The site on the stress response protein NhaX from Rhodobacterales poses a mixed chemical problem. Nonpolar side chains lie beside charged ones, and a strand and its neighbouring loops expose backbone groups that can form hydrogen bonds. A binder has to cover the greasy surface while finding partners for the polar atoms it takes out of water.

Target sequence: MFNQIIVAFDGSDHAESAVRAACDIAGRYNAKLHVVHVPQLYDEAFAVGYATVTLPVSTETIQESGASMIARAEEIAKEEGKTFASTNILSGPPGDAILSCARDKDADLVILGRRGLGSLRGVLMGSVSQNLAAHADCAVMTVK

Starting binder, a 63-residue miniprotein: SKRLIKYVEEDLYQTERVIKYLEYLLKKSKNSKDRKEIKRLIKSFQQQYDLLEEMKEEFEALQ

Modelled complex:
Amino acid sequence: MFNQIIVAFDGSDHAESAVRAACDIAGRYNAKLHVVHVPQLYDEAFAVGYATVTLPVSTETIQESGASMIARAEEIAKEEGKTFASTNILSGPPGDAILSCARDKDADLVILGRRGLGSLRGVLMGSVSQNLAAHADCAVMTVK
Amino acid sequence: SKRLIKYVEEDLYQTERVIKYLEYLLKKSKNSKDRKEIKRLIKSFQQQYDLLEEMKEEFEALQ
């Protein structure tokens, strides 16, 4: 049975379907549901003489860029009659961040969209889901 | 629901394909460190396959 469920959310249509599926499973098993978003942020760069300068990305910028994604995930969960036990905006490589969160929450299941934003046609399983499947101690499920 | 079962079936199919590809790589590999890592990956994906089969059975029982 499932007691702790993590859903990863990047705002894609597949991620929206993943939230709905996670809510459905959480309802059937009376599980706690957690959402994770790992923002994809750009360092700004500009030329100074012969050098390129990359601006660091602050913790505040990470939290601000992720807040709209969390709000969207919460809206979807509310439509399904659910609330998240926690909301998590994380940084770094998405697979590693999600694995760390799964260990912290003692997750029984990780659910994510089969394709995220910017996925290429012909790729059936994304690199994040393969990384999770290769290293997670719990079930990993993808939704499209 | 039927959608949950379909999602798991698609993951089972993809997981099996990954396992078959890793088995092919193992046949081709000669480096002992690479072989050890490939064997670990096969084991991890076989564990995922078993968990997904259990999930599918659970969802079918709810129908």

The binder's first helix runs past target residues Met141 to Lys144 and Arg114. Its second stretches from target Ala134 to Phe2, Ile25 and Tyr29. All structures and binding outcomes here are computed, and none has been measured. Each design is compared with the working design, the best so far. Mutated residues belong to the binder, and the partners they contact belong to the target.

## Design 1: Leu62→Arg

Leu62, near the end of the second helix, rests against target Arg28 and Tyr29. Here Leu62→Arg is predicted to keep binding steady, and it is not kept. The arginine still touches Tyr29 and hydrogen-bonds to the Arg28 backbone, so this end position seems to accept a long polar side chain.

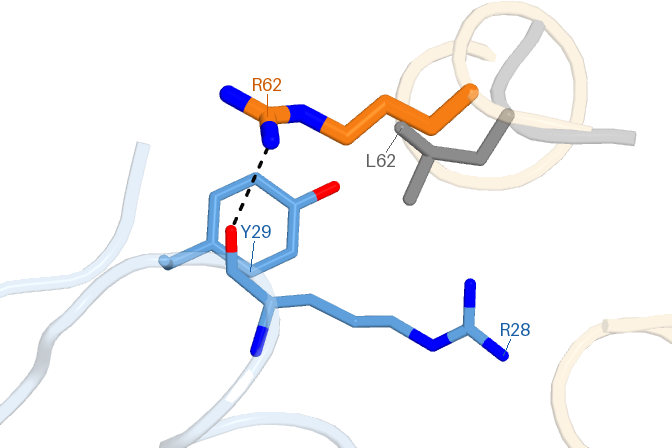
Leu62→Arg beside target Arg28 and Tyr29, with the old side chain in gray, the new one in orange and target residues in blue. These views use one predicted model apiece and draw its polar contacts as dashes; the text follows the consensus of the predictions, so the two can differ.

## Design 2: Gln14→Glu/Met55→Gln

Gln14 in the first helix touches target Leu124, while Met55 in the second sits among Phe2, Leu109 and Met141. The expectation is that this pair weakens binding greatly. The model cannot place the binder reliably, so there are no new contacts to read. A polar amide in Met55's greasy pocket is a plausible cause, but the glutamate may contribute.

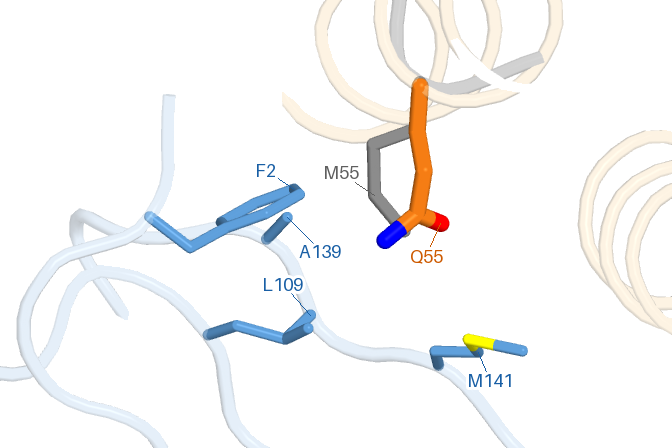
Met55→Gln, laid onto the earlier design's pose, with target Phe2, Leu109 and Met141.

## Design 3: Gln14→Ala/Phe59→Ile

Gln14 meets target Leu124, and Phe59, late in the second helix, lies against Phe2, Ile25 and Tyr29. In this variant, the binder's modelled hold on the target is weaker. Ala14 still reaches Leu124, but Ile59 only grazes Tyr29. Losing the ring's nonpolar coverage is the likelier cause.

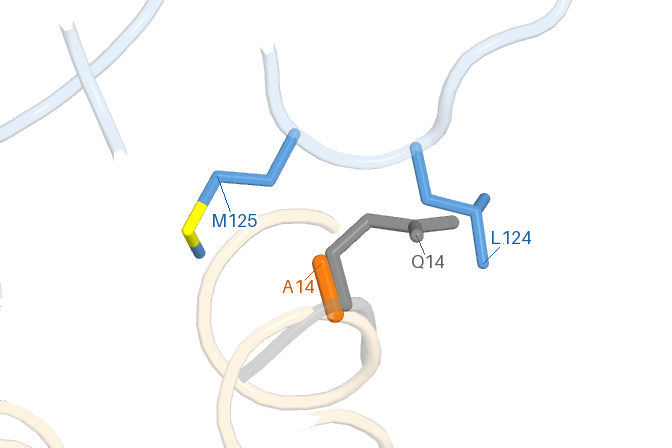
Gln14→Ala with target Leu124 and Met125.

## Design 4: Arg3→Tyr/Asp11→Asn

In the first helix, Arg3 has no lasting partner. Asp11 forms a salt bridge with target Arg114 and hydrogen-bonds to the side chain and backbone of Thr142. For this variant, predicted binding improves, and it becomes the working design.

Tyr3 lies against target Asp24 and hydrogen-bonds to it. Asn11 gives up the salt bridge, keeps the Thr142 bonds and touches Met141. A neutral amide may be cheaper to bury against the strand than a carboxylate, although either mutation could supply the gain.

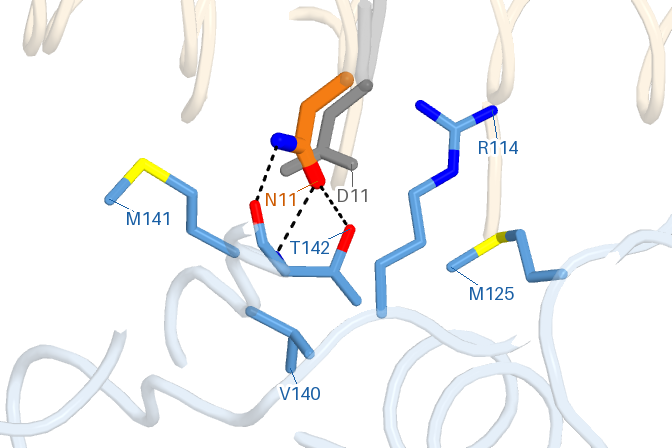
Asp11→Asn with target Arg114, Met141 and Thr142.

## Design 5: Phe59→Tyr

Phe59 covers target Phe2, Ile25 and Tyr29. Next to the working design, the Phe59→Tyr variant is predicted to bind far worse. Tyr59 merely brushes Arg28 and Tyr29, and binder Glu58 and Leu62 also lose contacts. The only addition is a hydroxyl, which suggests a snug nonpolar pocket with no room or partner for it.

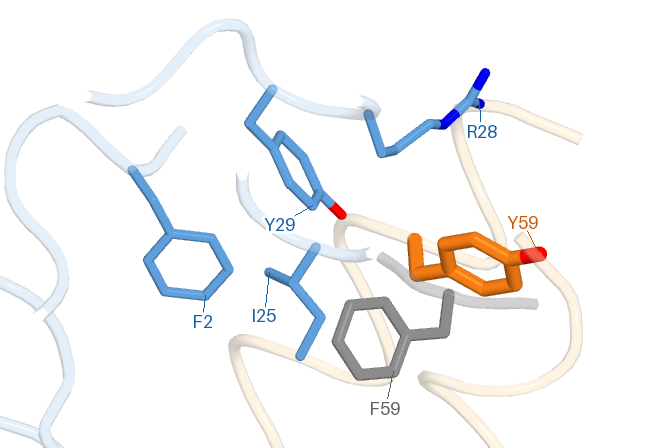
Phe59→Tyr with target Phe2, Ile25, Arg28 and Tyr29.

## Design 6: Ser1→Tyr/Leu41→Phe/Glu54→Phe

Ser1, at the binder's tip, skims target Arg28. In the second helix, Leu41 skims Ala134 and Glu54 touches Met1. Against the working design, these mutations lose heavily on predicted binding.

Tyr1 hydrogen-bonds to Arg28, Phe41 presses on Ala134 and Phe54 stays with Met1, while binder Arg40 loses its bond to the Ala134 backbone. Added bulk may unseat the helix, but the contacts do not explain so large a drop.

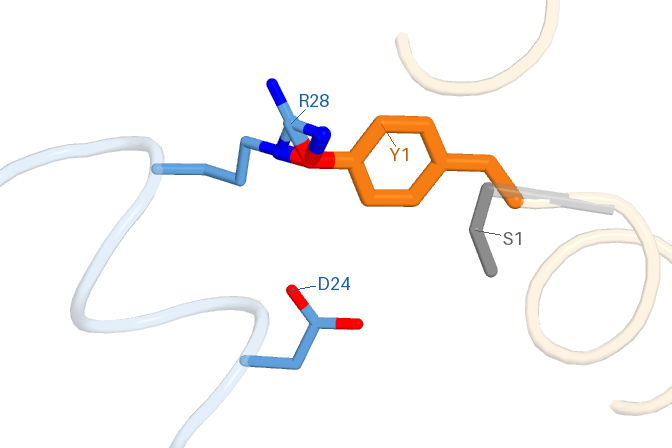
Ser1→Tyr with target Asp24 and Arg28.

## Design 7: Val8→Thr/Leu51→Arg

Val8 in the first helix makes glancing contact with target Met141, and Leu51 in the second lies over Cys138 and Ala139. Here the pair leaves computed binding about level and is not adopted. Thr8 remains marginal. Arg51 keeps leucine's contacts, reaches Asp137 and hydrogen-bonds to the backbone of Ala136 and Cys138. The cost of drawing these groups out of water may offset the new bonds.

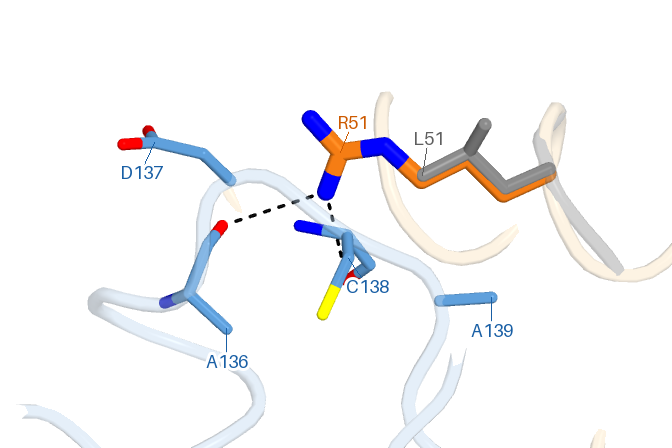
Leu51→Arg with target Ala136, Asp137, Cys138 and Ala139.

## Design 8: Asn11→Phe/Gln14→Glu/Leu51→Lys

Asn11 hydrogen-bonds to target Thr142, Gln14 now touches Arg114, and Leu51 covers Cys138 and Ala139. The prediction is that this combination weakens binding sharply.

Phe11 spreads over Ser129 and Val140 to Thr142, but its ring cannot replace the hydrogen bonds. Glu14 gains a salt bridge to Arg114, and Lys51 bonds to the Asp137 backbone. Burying Thr142 without a partner may be the main cost, though Glu14 was also present in the large drop of design 2.

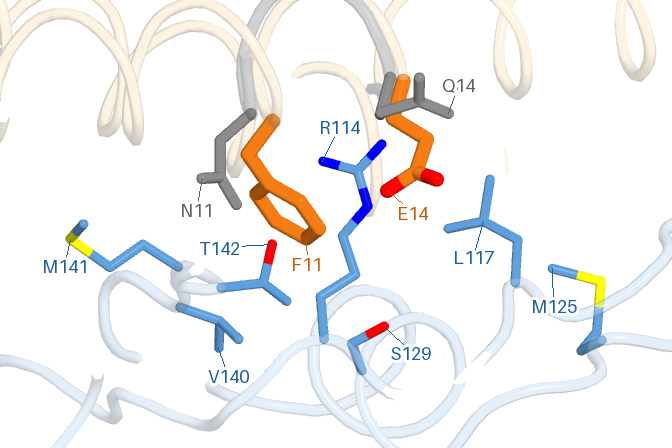
Asn11→Phe/Gln14→Glu with target Arg114, Ser129, Met141 and Thr142.

## Design 9: Ser1→Trp/Val18→Ile/Met55→Trp

Ser1 is just within reach of target Arg28, Val18 in the first helix touches Met125, and Met55 nestles against Phe2 and Leu109. In this variant, the predicted hold on the target is much weaker.

Trp1 lies on Asp24 and Arg28, and Ile18 keeps Met125. Trp55 extends to Ile25, Tyr29 and Asp108, while binder Phe59 loses target Phe2. The indole may be crowding its neighbour out of their shared patch.

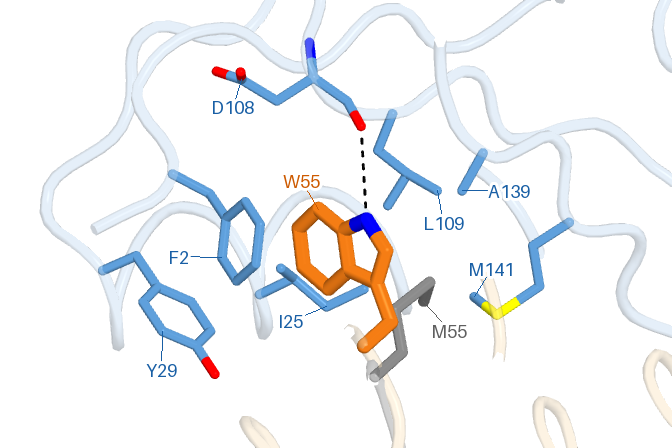
Met55→Trp with target Phe2, Ile25, Tyr29, Asp108 and Leu109.

## Design 10: Arg40→His/Phe59→Gln

Arg40 in the second helix hydrogen-bonds to the backbone of target Ala134, and Phe59 sits among Phe2, Ile25 and Tyr29. For this variant, modelled binding deteriorates severely, and no dependable bound structure emerges. A polar glutamine presumably suits the Phe59 pocket poorly, and the shorter histidine may also fail to reach Ala134.

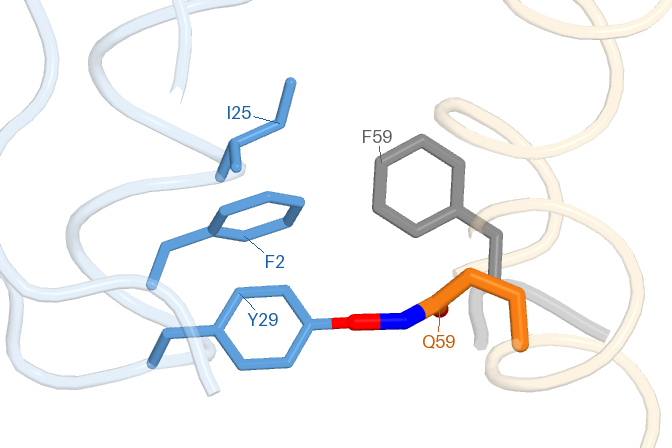
Phe59→Gln with target Phe2, Ile25 and Tyr29.

## Design 11: Leu4→Phe/Leu51→Met/Glu58→Arg

Leu4 in the first helix touches target Ile25, and Leu51 covers Cys138 and Ala139. Glu58 in the second helix meets Met1 and hydrogen-bonds to Tyr29. Next to the working design, this variant is expected to bind far worse.

Phe4 keeps Ile25 and Met51 adds Asp137, but Arg58 makes only faint contact. Binder Phe59 comes away from target Phe2 and Ile25, perhaps displaced by the larger residue at position 4 or 58.

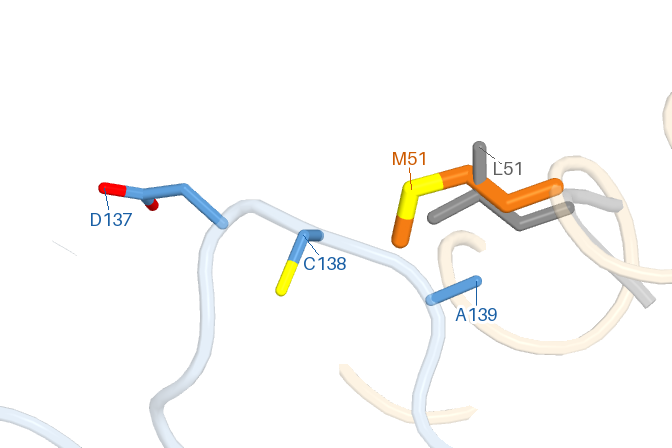
Leu51→Met with target Asp137, Cys138 and Ala139.

## Design 12: Tyr7→Glu/Leu51→Arg/Glu58→Ala

Tyr7 in the first helix lies against target Ala21 and Val143 and bonds to the Lys144 backbone. Leu51 covers Cys138 and Ala139, and Glu58 contacts Met1 and Tyr29. Against the working design, this set wins on predicted binding, and all three mutations are carried forward.

Glu7 keeps the Val143 and Lys144 contacts and adds a salt bridge to Arg114. Arg51 again bonds to the Ala136 and Cys138 backbone, and Ala58 still touches Met1. Since Arg51 brought no gain alongside Thr8, the other mutations may matter more, but none is isolated.

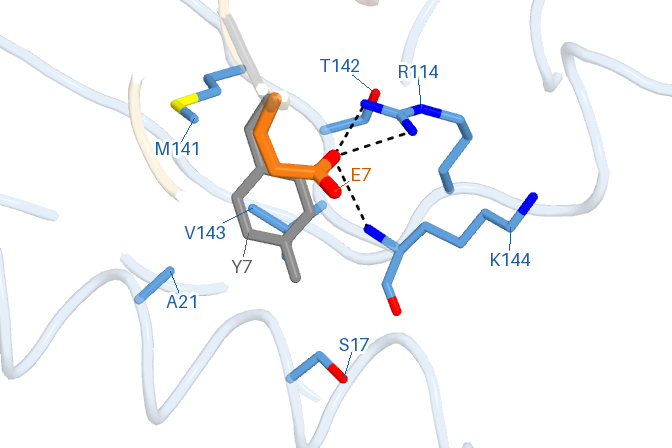
Tyr7→Glu with target Ala21, Arg114, Val143 and Lys144.

## Design 13: Glu7→Leu/Glu54→Trp

Glu7 engages target Arg114, Val143 and Lys144, and Glu54 touches Met1. Here the pair holds predicted binding roughly steady and is set aside. Leu7 exchanges the polar bonds for nonpolar contact with Met141 and Val143, while Trp54 finds no stable partner. The salt bridge therefore seems replaceable.

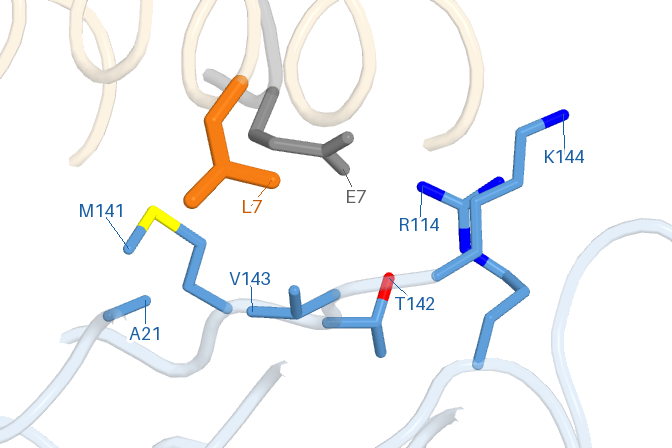
Glu7→Leu with target Arg114, Met141, Val143 and Lys144.

## Design 14: Leu4→Glu

Leu4 rests on target Ile25. The model suggests that Leu4→Glu weakens binding. Glu4 still touches Ile25 but brings its negative charge close to target Asp24. Repulsion, together with a charge placed on nonpolar surface, probably accounts for the loss.

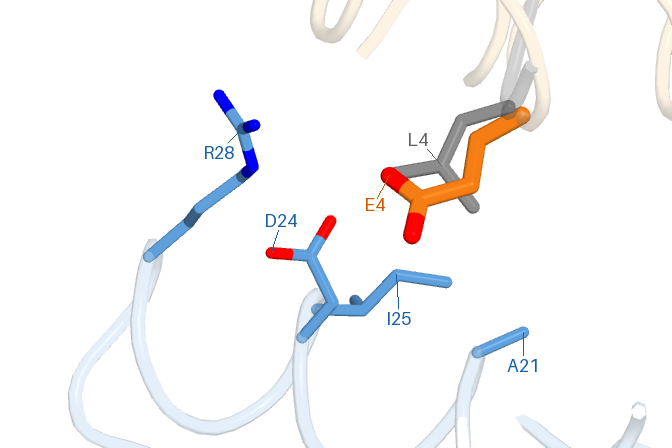
Leu4→Glu with target Asp24 and Ile25.

## Design 15: Tyr21→Phe

Tyr21 in the first helix has no persistent contact with the target. In the Tyr21→Phe variant, the computed hold is essentially unchanged, and tyrosine stays. Phe21 finds no partner either, so the hydroxyl appears to matter little.

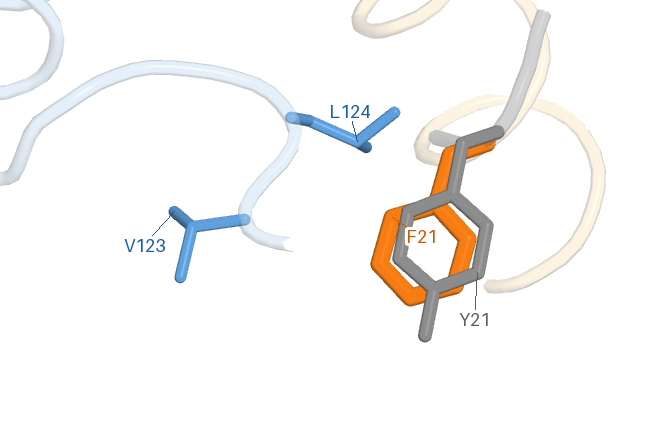
Tyr21→Phe with target Val123 and Leu124.

## Design 16: Val8→Ala

Val8 sits against target Met141. For the Val8→Ala variant, predicted binding remains much the same, and valine is retained. Ala8 only just reaches Met141. Together with the threonine in design 7, this suggests that the contact contributes little.

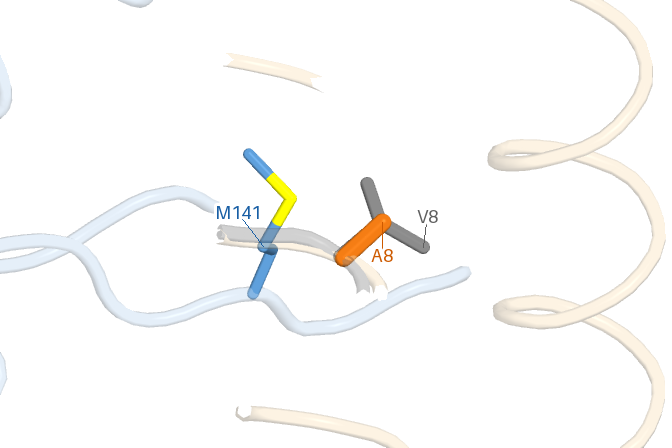
Val8→Ala with target Met141.

## Design 17: Tyr21→Lys/Phe45→Asn/Arg51→Gly

Tyr21 has no regular partner. Phe45 in the second helix covers target Met125, Ala133 and Ala134, and Arg51 lies along Ala136 to Ala139. Next to the working design, this variant is modelled to bind worse.

Lys21 and Gly51 make no lasting contact, Asn45 only grazes Ala133, and binder Val18 loses target Met125. Lost nonpolar coverage and backbone bonds could both count, as could glycine's tendency to loosen a helix.

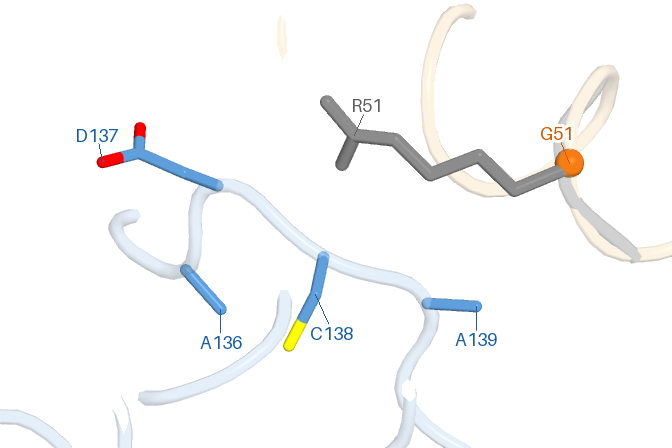
Arg51→Gly with target Ala136, Asp137, Cys138 and Ala139.

## Design 18: Tyr3→Met/Glu7→Met/Phe45→Leu

Tyr3 now touches target Val143, Glu7 engages Arg114, Val143 and Lys144, and Phe45 spans Met125, Ala133 and Ala134. Against the working design, these mutations lose on predicted binding.

Met3 drops out of contact, Met7 lies on Ala21 and Val143 without polar bonds, and Leu45 keeps only Ala133. Binder Arg40 and Arg51 also lose hydrogen bonds to the target backbone. Because design 13 tolerated a nonpolar residue at position 7, the missing rings are the stronger suspects.

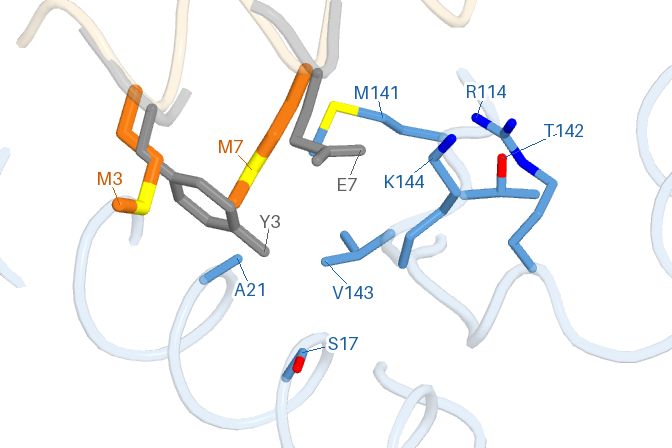
Glu7→Met/Tyr3→Met with target Ala21, Arg114, Val143 and Lys144.

## Design 19: Glu10→Val

Glu10 in the first helix lies against target Arg114, though without the salt bridge it made at the start. Here Glu10→Val raises predicted binding and enters the working design. Val10 touches the same arginine, so the contacts alone do not explain the gain. With binder Glu7 already pairing with Arg114, a second carboxylate may be an unnecessary burden, whereas valine can cover the arginine's hydrocarbon stem.

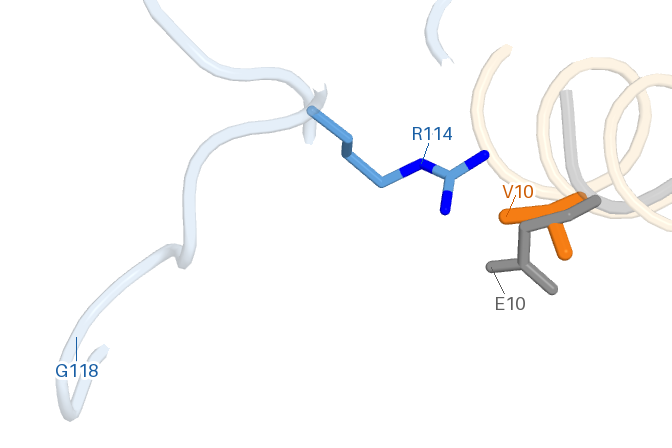
Glu10→Val with target Arg114 and Gly118.

## What this target wants

Design 19 is the best overall, with a confidently modelled interface and far better predicted binding than the start. It carries Arg3→Tyr/Tyr7→Glu/Glu10→Val/Asp11→Asn/Leu51→Arg/Glu58→Ala.

Final binder: SKYLIKEVEVNLYQTERVIKYLEYLLKKSKNSKDRKEIKRLIKSFQQQYDRLEEMKEAFEALQ

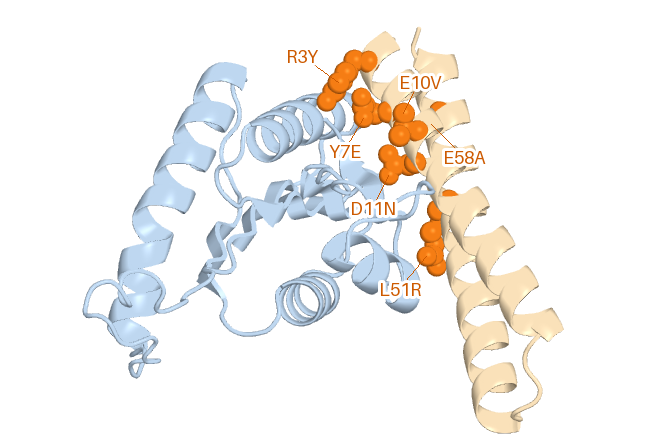
The whole final complex, with the target in pale blue, the binder in pale orange and side chains that differ from the start as orange spheres.

The predictions favor closely fitted nonpolar side chains over target Phe2, Ile25, Tyr29 and Leu109, supplied by binder Leu4, Met55 and Phe59. Even an added hydroxyl at position 59 is costly. Phe45 over target Met125, Ala133 and Ala134 also appears worth keeping, though it was only changed in combination.

Along the target's exposed backbone, they favor hydrogen-bonding side chains: binder Asn11 at Thr142, Tyr3 and Glu7 at Lys144, Arg51 at Ala136 and Cys138, and Arg40 at Ala134. Binder Ser44 and Gln48 also bond to the backbone but were never varied. Beside target Arg114, valine is preferred to glutamate at position 10, while positions 7, 8, 21 and 62 allow some latitude.

The predictions argue against a negative charge at position 4 near target Asp24, against polar or oversized residues at positions 55 and 59, and against adding large rings merely to make more contacts.